Antibody variants against a PepSY-like protein

The binder, an antibody Fv, covers a stretch of β-strands and adjoining loops on a PepSY-like domain-containing protein from Bacteroidota. The surface mixes hydrophobic side chains with lysines and serine-bearing loops. Every structure and binding outcome here is computed, not measured.

Target: MKNEITLILVVFSMSYTQAQDVFTSKVPSVILNNFNLKYPKAKDVEWEKKGTNYQVEFELGWNKDHEIWYTPTGKIVKHKEDISKNKLPDKVQNVIKTNFKNYRVHDVERTSSHSYVVYKLDLNSLLNTDWDLVLDESGKILSKTRD

Starting Fv: VH: EVKLHQSGAELVNPGASVKISCKAPGYSDDLNLYEWVKQRPGHGLEWIGEIFTDFGAINYNEKFKDKATFTADTSSNTAYMQLSSLTSDDSAVYYCAKFGPTYWGQGTTVTVSS VL: DIELTQSPSSMYASLGERVTITCKASQDVGKYLNWFQQKPGKSPKTLIYHASKLEDGVPSRFSGSGSGQDYSLIISSLEFEDMGIYYCLQRYRYSNTFGGGTKLELK

Predicted starting complex, target first:
């Protein structure tokens, strides 16, 4: 138990540092520069190549997960992020208030591209069925499923 | 230059079905939103619907909900539209597009013989 | 569904003229309105998104404006390659819908 925990910590530290350095060195410098300039406080940064694109997973602040996909030239093509419910657009909040009275909003995920933004969220109620919603930034409901 | 590649022209009998493919080059990971558009000869553009593969959402124009069926194969970056029970009114060019960057396919001509 | 009415349905204009094409929605579309150009035998090309934002690679002589129900596409100085059919599209509520198109021809 004690030796396994110690070995895990050493292997994790060495593996994390060595793997991040080698993989990071393969990421185009335009991507790294754009990323580091925009997210200087990013934690737990992990890079992966996804076909011709590069994906990064990282955290900002407390339990706010991010995923970004970059082209080889450093353009962002997709960004998934956890956000607070009070960051939802007013039109989205109004649709929820109007159509889902007495529901609480949880686990808001914002997914964006260059020209389109989508919100995925959970609606919970004490008395009614819980819902998974997907909406665009105008408040148009794209998907509504139970649970 | 980035283009969506659609399957080739179809000449089919009335009552048949066709399945049009739309392949994005490499990883086209922008939202994985595919949209389908119809254009009859001498007519304007008509929105058929959309598929959001990231969210499992499919939205059909009500006019086409009994005509068109959308599917996708994410492993091959390919979206599909099947048109069923074809009539002469279904003879048209069908486009796929992605609006998140704005890429259009070259179009697929479907001709329903009389 | 939200209906989009384009005006005019067709028009002639001279090289160098300022051209204005309008798109009127049957209800407020919140600036979720795009403009497209289609040349004969070609796929549509996106010009303007979100009412006024120019798509990458589109010449700066194109611009869009409007809000609520009333939107315009403007070509500040018409060039020969601008001939074709122009469409608006709303992406706000219900099914997305195209306008009927505006055919632009050289005088």
């Amino acid at each position: 138990m004690k030796n396994e925990i110690t070995l895990i910590l050493v292997v994790f530290s060495m593996s994390y540092t060595q793997a991040q350095d080698v993989f990071t060195s393969k990421v185009p410098s335009v991507i790294l520069n754009n990323f580091n300039l925009k997210y200087p406080k990013a934690k737990d940064v992990e890079w992966e190549k996804k076909g011709t694109n590069y994906q990064v997973e990282f955290e900002l602040g407390w339990n706010k997960d991010h995923e970004i996909w970059y082209t080889p030239t450093g353009k962002i093509v997709k960004h998934k992020e956890d956000i607070s419910k009070n960051k939802l657009p007013d039109k989205v909040q109004n649709v929820i208030k109007t159509n889902f009275k007495n529901y609480r909003v949880h686990d808001v995920e914002r997914t964006s591209s260059h020209s389109y933004v989508v919100y995925k969220l959970d609606l919970n109620s004490l008395l009614n069925t819980d819902w998974d919603l997907v909406l665009d930034e105008s408040g148009k409901i794209l998907s509504k499923t139970r649970d | 230059e980035v283009k969506l590649h659609q399957s080739g022209a179809e000449l089919v009998n009335p009552g048949a079905s066709v399945k049009i493919s739309c392949k994005a080059p490499g990883y086209s990971d922008d939202l994985n939103l595919y949209e389908w558009v119809k254009q009859r000869p001498g007519h304007g553009l008509e929105w058929i619907g959309e598929i959001f593969t990231d969210f499992g959402a499919i939205n059909y124009n009500e006019k086409f909900k009994d005509k068109a069926t959308f599917t996708a194969d994410t492993s091959s970056n390919t979206a599909y539209m099947q048109l069923s029970s074809l009539t002469s009114d279904d003879s048209a060019v069908y486009y796929c597009a992605k609006f998140g960057p704005t890429y259009w396919g070259q179009g697929t001509t479907v001709t329903v013989s009389s | 569904d939200i209906e989009l009415t384009q005006s005019p349905s067709s028009m002639y204009a001279s090289l160098g003229e300022r051209v204005t094409i309008t798109c009127k929605a049957s209800q407020d579309v919140g600036k979720y309105l795009n403009w497209f150009q289609q040349k004969p035998g070609k796929s549509p090309k996106t010009l303007i998104y979100h009412a006024s934002k120019l798509e990458d690679g589109v010449p700066s002589r194109f611009s869009g404006s409007g809000s609520g129900q009333d939107y315009s596409l403007i070509i500040s100085s018409l060039e020969f390659e601008d001939m074709g059919i122009y469409y608006c599209l709303q992406r706000y509520r219900y099914s997305n819908t195209f306008g009927g198109g505006t055919k632009l021809e050289l005088k």

Numbering is sequential along each chain, and binder residues are marked heavy or light. Each candidate is built on the reference, the best design so far, and compared with it.

The first candidate is heavy Leu33→Val, in CDR-H1, where the leucine rests against target Tyr116. This variant is predicted to bind less strongly. Valine still meets Tyr116, and light Tyr49 picks up target His114, but the shorter, β-branched side chain probably fits the ring less well.

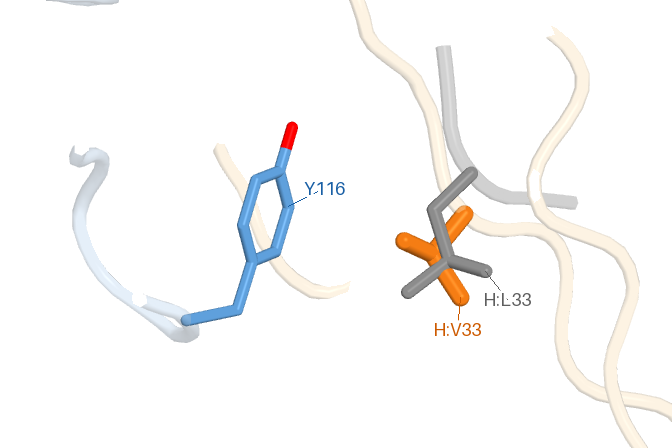
Heavy Leu33→Val beside target Tyr116, with the old side chain gray, the new one orange and the target blue. The close-ups each come from a single predicted structure, whose polar contacts are dashed; the text goes by what most predictions agree on, which may be fewer bonds.

Heavy Asp54→Trp/light Arg93→Ser changes a CDR-H2 aspartate salt-bridged to target Lys78 and a CDR-L3 arginine hydrogen-bonded to the backbone and side chain of target Ser138. The pair is expected to make the binder far inferior to the reference. No reliable pose emerges. Losing either polar link could be responsible.

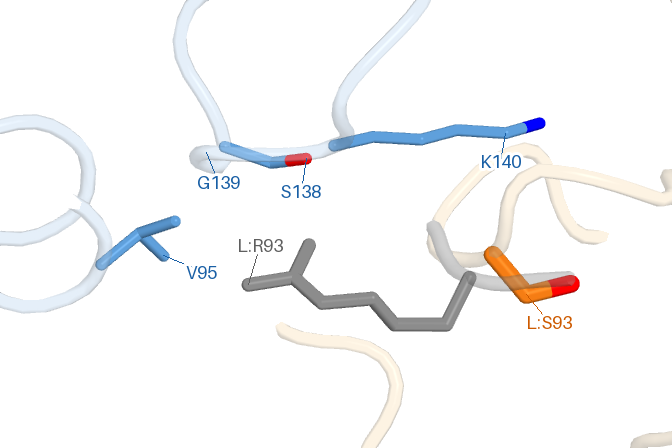
Light Arg93→Ser, overlaid on the reference pose, near target Ser138, Gly139 and Lys140.

In heavy Gly100→His/light Tyr92→Trp, the CDR-H3 glycine grazes target Ser113, His114 and Ser115, and the CDR-L3 tyrosine lies against target Ser138. Following these replacements, the modelled complex is much less stable. Both add bulk, but the binder's placement is too uncertain to show whether that matters.

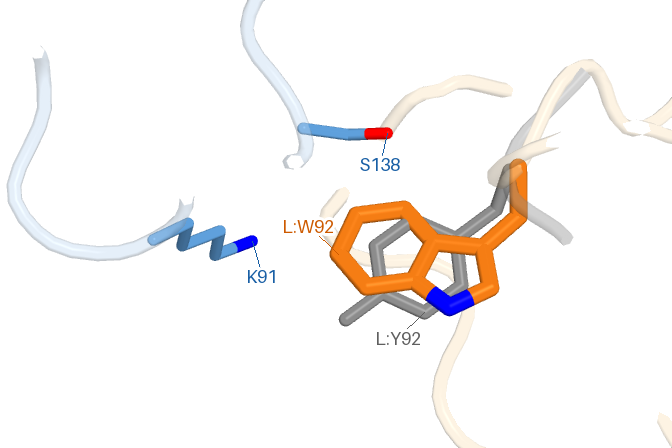
Light Tyr92→Trp, overlaid on the reference pose, near target Lys91 and Ser138.

Heavy Gly100→Leu changes the same lightly engaged glycine alone. The variant is predicted to bind about as strongly, so the reference stays. Leucine reaches target Tyr116, and the backbone of heavy Asp30 hydrogen-bonds to target Lys78. There appears to be room for a side chain here, with little reward for filling it.

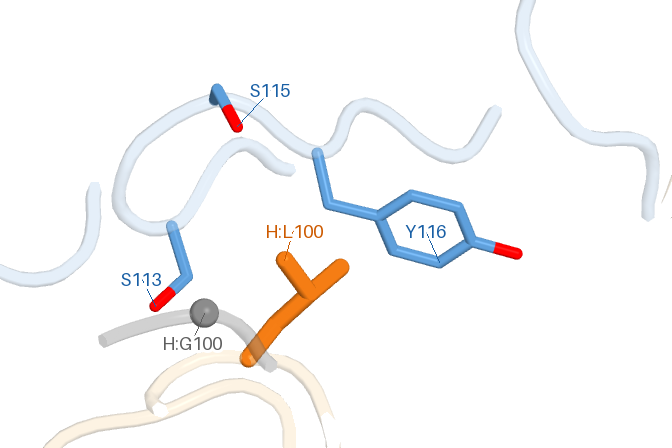
Heavy Gly100→Leu with target Ser113, Ser115 and Tyr116.

Heavy Tyr27→Ser/heavy Gly100→Ser pairs that glycine with a CDR-H1 tyrosine that skims target Lys50, Thr52 and Asn53. The computed binder is inferior to the reference. Its pose is unresolved, and the faint original contacts do not explain the loss.

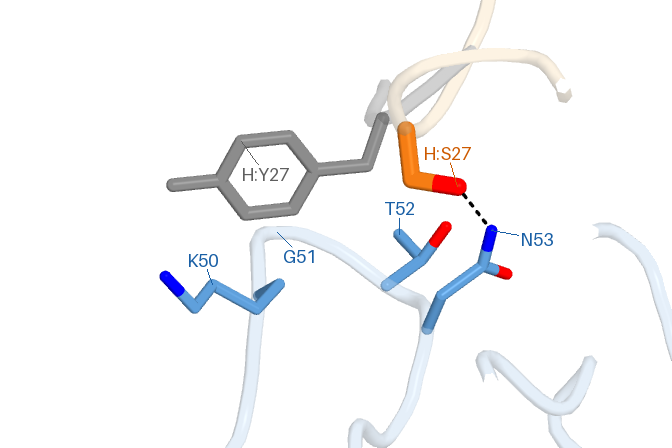
Heavy Tyr27→Ser with target Lys50, Thr52 and Asn53.

Light Tyr32→Asn/light Arg93→Ser replaces a CDR-L1 ring lying on target Glu137 and Ser138, along with the arginine bonded to that serine. The predicted complex is much less stable. No dependable pose is found, plausibly because two holds on one loop go at once.

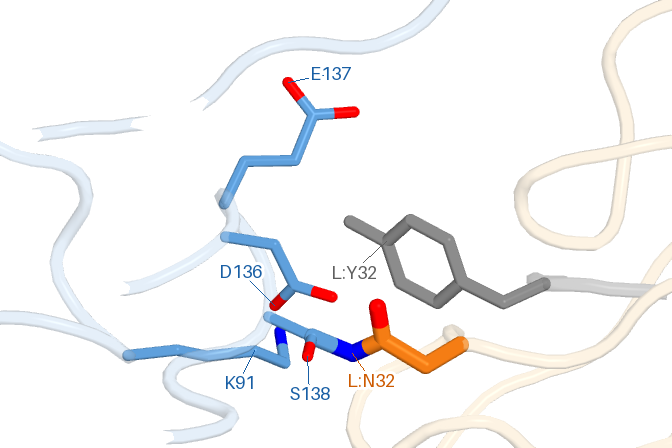
Light Tyr32→Asn with target Lys91, Glu137 and Ser138.

Light Asn96→His alters a CDR-L3 residue that hydrogen-bonds to target Lys140. The variant is predicted to bind more strongly and becomes the reference. Histidine keeps the bond, and the backbone of light Arg91 gains one to the same lysine. Light Tyr94 trades its own backbone bond for packing against target Lys140 and Leu142. The imidazole, which can accept a hydrogen bond when neutral, may seat the loop better around the lysine.

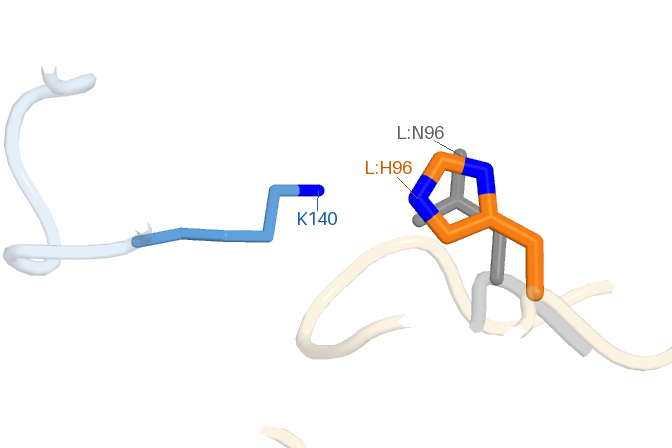
Light Asn96→His with target Lys140.

Light Tyr32→Phe removes the hydroxyl from a ring that now rests on target Ser138. This is expected to make the binder superior to the reference, and it is carried forward. Phenylalanine covers target Glu137 and Ser138, and the backbone of light Tyr92 bonds to the serine. Farther off, heavy Asp29 gains target Asn53 and Trp69, while heavy Leu31 leaves target Val118. The ring seems to be the useful part, perhaps settling more easily without its hydroxyl.

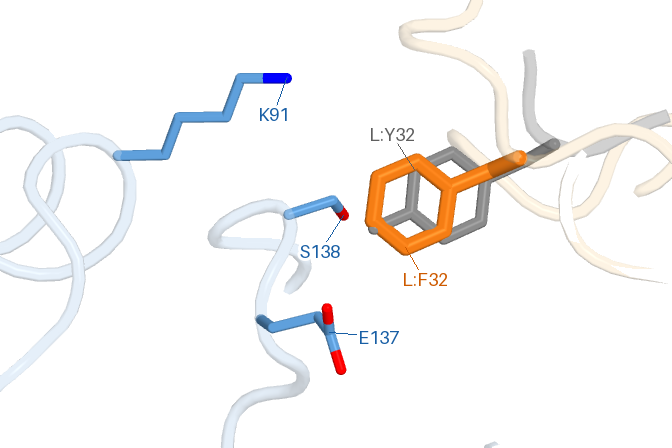
Light Tyr32→Phe with target Lys91, Glu137 and Ser138.

Heavy Ala57→Ile/light Tyr49→Gln involves a CDR-H2 alanine just reaching target Leu142 and Ser143, and a framework tyrosine against target Ser115. The modelled complex is about equally stable, and neither replacement is kept. Isoleucine contacts target Val134, Leu142 and Ser143, but glutamine only brushes Ser115. Heavy Phe55 also loses target Val134, and light Arg91 loses target Tyr116, so gains and losses may cancel.

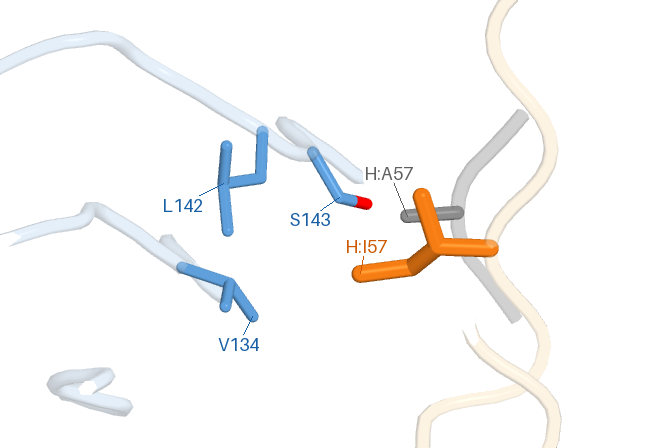
Heavy Ala57→Ile with target Val134, Leu142 and Ser143.

Light Arg93→Tyr/light Tyr94→Val changes the arginine bonded to target Ser138 and its neighbour, which lies against target Lys140 and Leu142. The binder is predicted to be far inferior to the reference. The new tyrosine merely grazes Lys140, valine keeps only that lysine, and light Arg91 loses its backbone bond to it. The loss of hydrogen bonds along this loop is a likely cause.

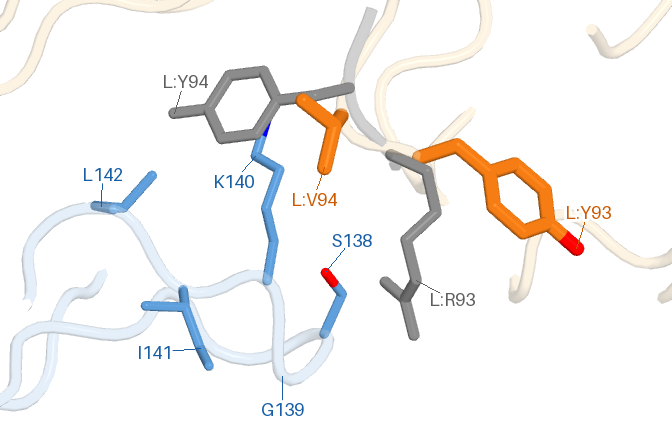
Light Arg93→Tyr/light Tyr94→Val with target Ser138, Lys140 and Leu142.

In heavy Asp29→Phe/light Arg93→Gly, the same arginine goes together with a CDR-H1 aspartate that hydrogen-bonds to target Asn53 and touches Trp69. The computed complex is less stable. Phenylalanine lies against target Lys50, Asn53 and Trp69, and the glycine backbone bonds to target Lys140. Light Tyr94 leaves target Leu142 and bonds to the Ile141 backbone. These contacts apparently do not repay the lost side-chain hydrogen bonds.

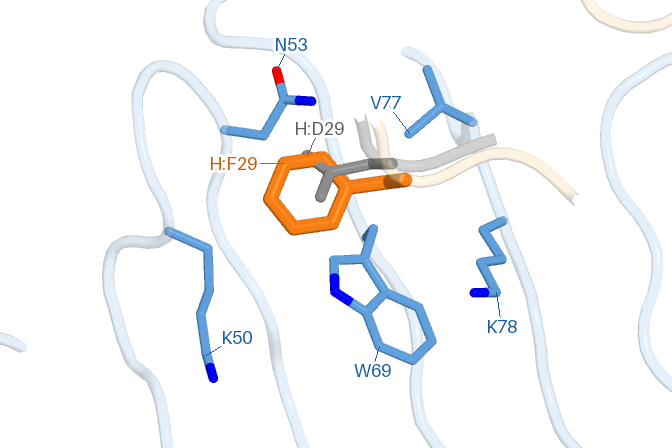
Heavy Asp29→Phe with target Lys50, Asn53 and Trp69.

Heavy Tyr27→Asp/heavy Asp30→Glu falls within CDR-H1. The tyrosine now rests on target Lys50 and Gly51, while the aspartate hardly reaches target Val77, Lys78 and Ser113. The variant is predicted to bind more strongly and becomes the reference. Heavy Glu30 meets Val77 and hydrogen-bonds to target His114, whereas heavy Asp27 only skirts target Thr52 and Asn53. Heavy Phe55 gains target Lys120, while light Arg91 and light Tyr94 lose target Tyr116 and Leu142, respectively. Glutamate's reach may help, as may extra negative charge near lysines, but the two effects are not separated.

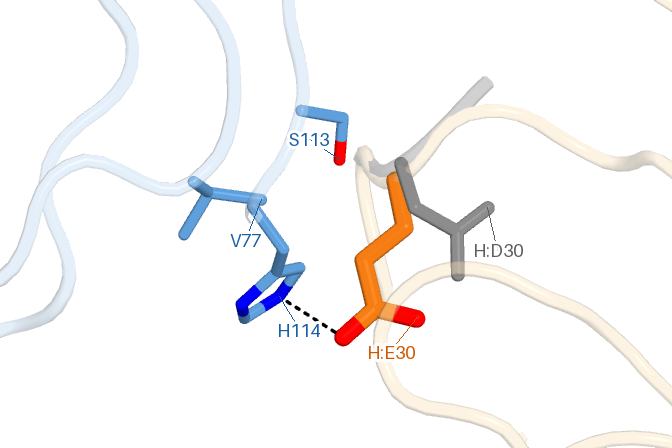
Heavy Asp30→Glu with target Val77, Ser113 and His114.

Heavy Leu31→Val/light Tyr94→Leu replaces a CDR-H1 leucine on target Thr111 and Ser113 and the tyrosine on target Lys140. The pair is expected to leave the binder far inferior to the reference. Valine meets target Lys78 and Ser113, and leucine retains Lys140. However, heavy Asp29 loses its bond to target Asn53, light Arg93 loses one to target Ser138, and heavy Phe52 leaves target Val118. The smaller side chains may shift the whole interface.

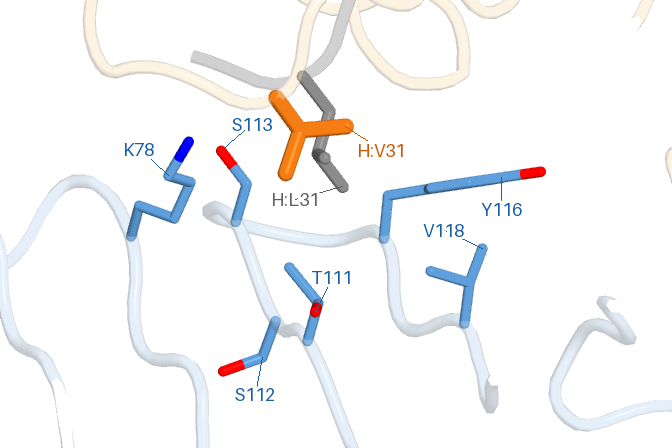
Heavy Leu31→Val with target Lys78, Thr111 and Ser113.

Heavy Glu30→Asp/light Arg93→Gly shortens the acid touching target Val77 and His114 and removes the arginine at target Ser138. Afterwards, the modelled complex is less stable. Both new residues make only glancing contact. Some packing appears elsewhere, but heavy Phe52, Phe55 and Asn59 each lose a contact. Reach plausibly matters at both replaced positions, though their shares are unknown.

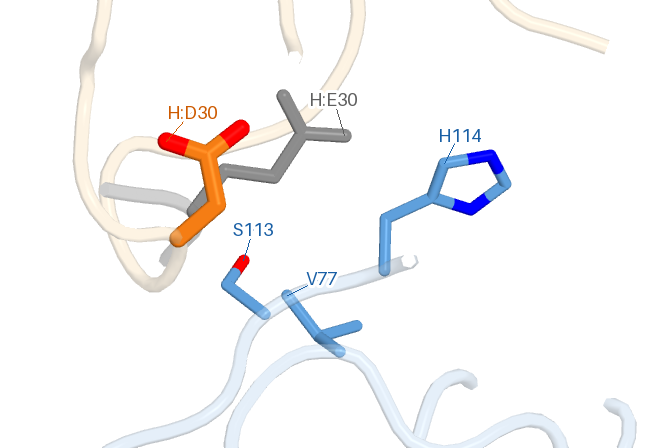
Heavy Glu30→Asp with target Val77, Ser113 and His114.

Light Phe32→Lys puts a positive charge where the ring covers target Glu137 and Ser138. The variant is predicted to bind much less strongly. Lysine forms a salt bridge with Glu137, and light Asp56 forms another with target Lys75, yet light Tyr92 and light Arg93 each lose a hydrogen bond to Ser138. The ring probably supports that network in a way a flexible, charged chain cannot.

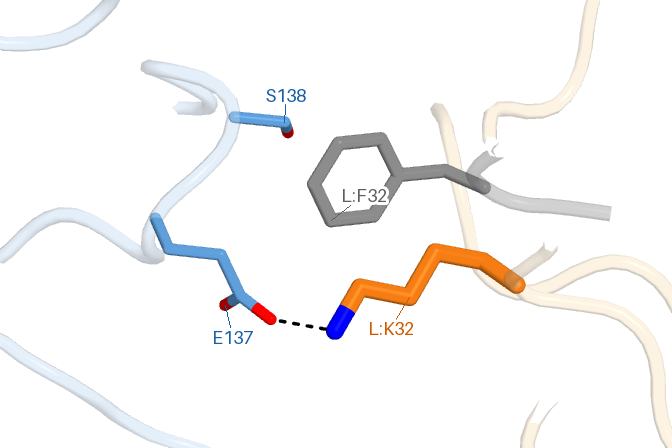
Light Phe32→Lys with target Glu137 and Ser138.

Heavy Ala57→Asp/heavy Pro101→His changes an alanine now resting on target Leu142 and a CDR-H3 proline against target His114. The computed binder is far inferior to the reference and cannot be placed with confidence. A charge beside leucine may be costly, as may losing proline's rigidity.

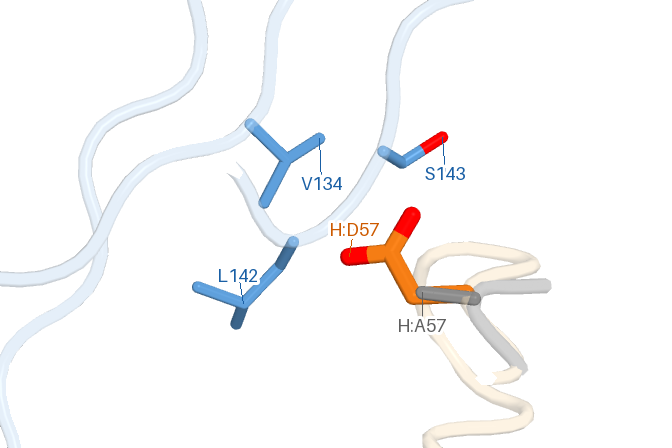
Heavy Ala57→Asp, overlaid on the reference pose, near target Val134, Leu142 and Ser143.

The best design overall carries heavy Tyr27→Asp/heavy Asp30→Glu/light Tyr32→Phe/light Asn96→His. It is predicted to bind far better than the start, with a confidently modelled interface.

Final Fv: VH: EVKLHQSGAELVNPGASVKISCKAPGDSDELNLYEWVKQRPGHGLEWIGEIFTDFGAINYNEKFKDKATFTADTSSNTAYMQLSSLTSDDSAVYYCAKFGPTYWGQGTTVTVSS VL: DIELTQSPSSMYASLGERVTITCKASQDVGKFLNWFQQKPGKSPKTLIYHASKLEDGVPSRFSGSGSGQDYSLIISSLEFEDMGIYYCLQRYRYSHTFGGGTKLELK

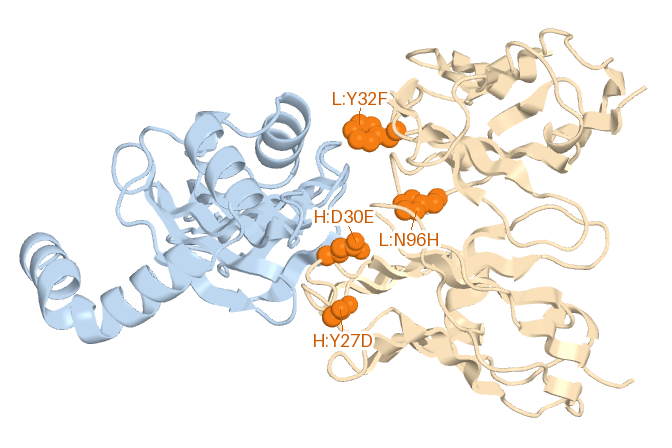
The final complex, with the target pale blue, the binder pale orange and side chains that differ from the start as orange spheres.

On the target loop from Glu137 to Lys140, the predictions favor phenylalanine at light 32 and histidine at light 96, each supported by a single replacement. They also favor keeping light Arg93 for its hydrogen bonds, flanked by tyrosines, although these three are only ever changed in paired replacements.

On the strands, they favor hydrophobic cover: leucine over valine at heavy 33 and, less certainly, heavy 31. Heavy Phe52 and Phe55, never varied, lie across target Tyr116, Val118, Val134 and Leu142. Acids at heavy 27, 29 and 30 appear to suit the neighbouring lysine-bearing edge, with glutamate at 30 reaching target His114. Larger aliphatic residues at heavy 57 or 100 bring no evident gain in the candidates tried. The predictions argue against shortening the packing leucines, removing the ring at light 32, or trading the hydrogen bonds to target Ser138 for new contacts elsewhere, even salt bridges.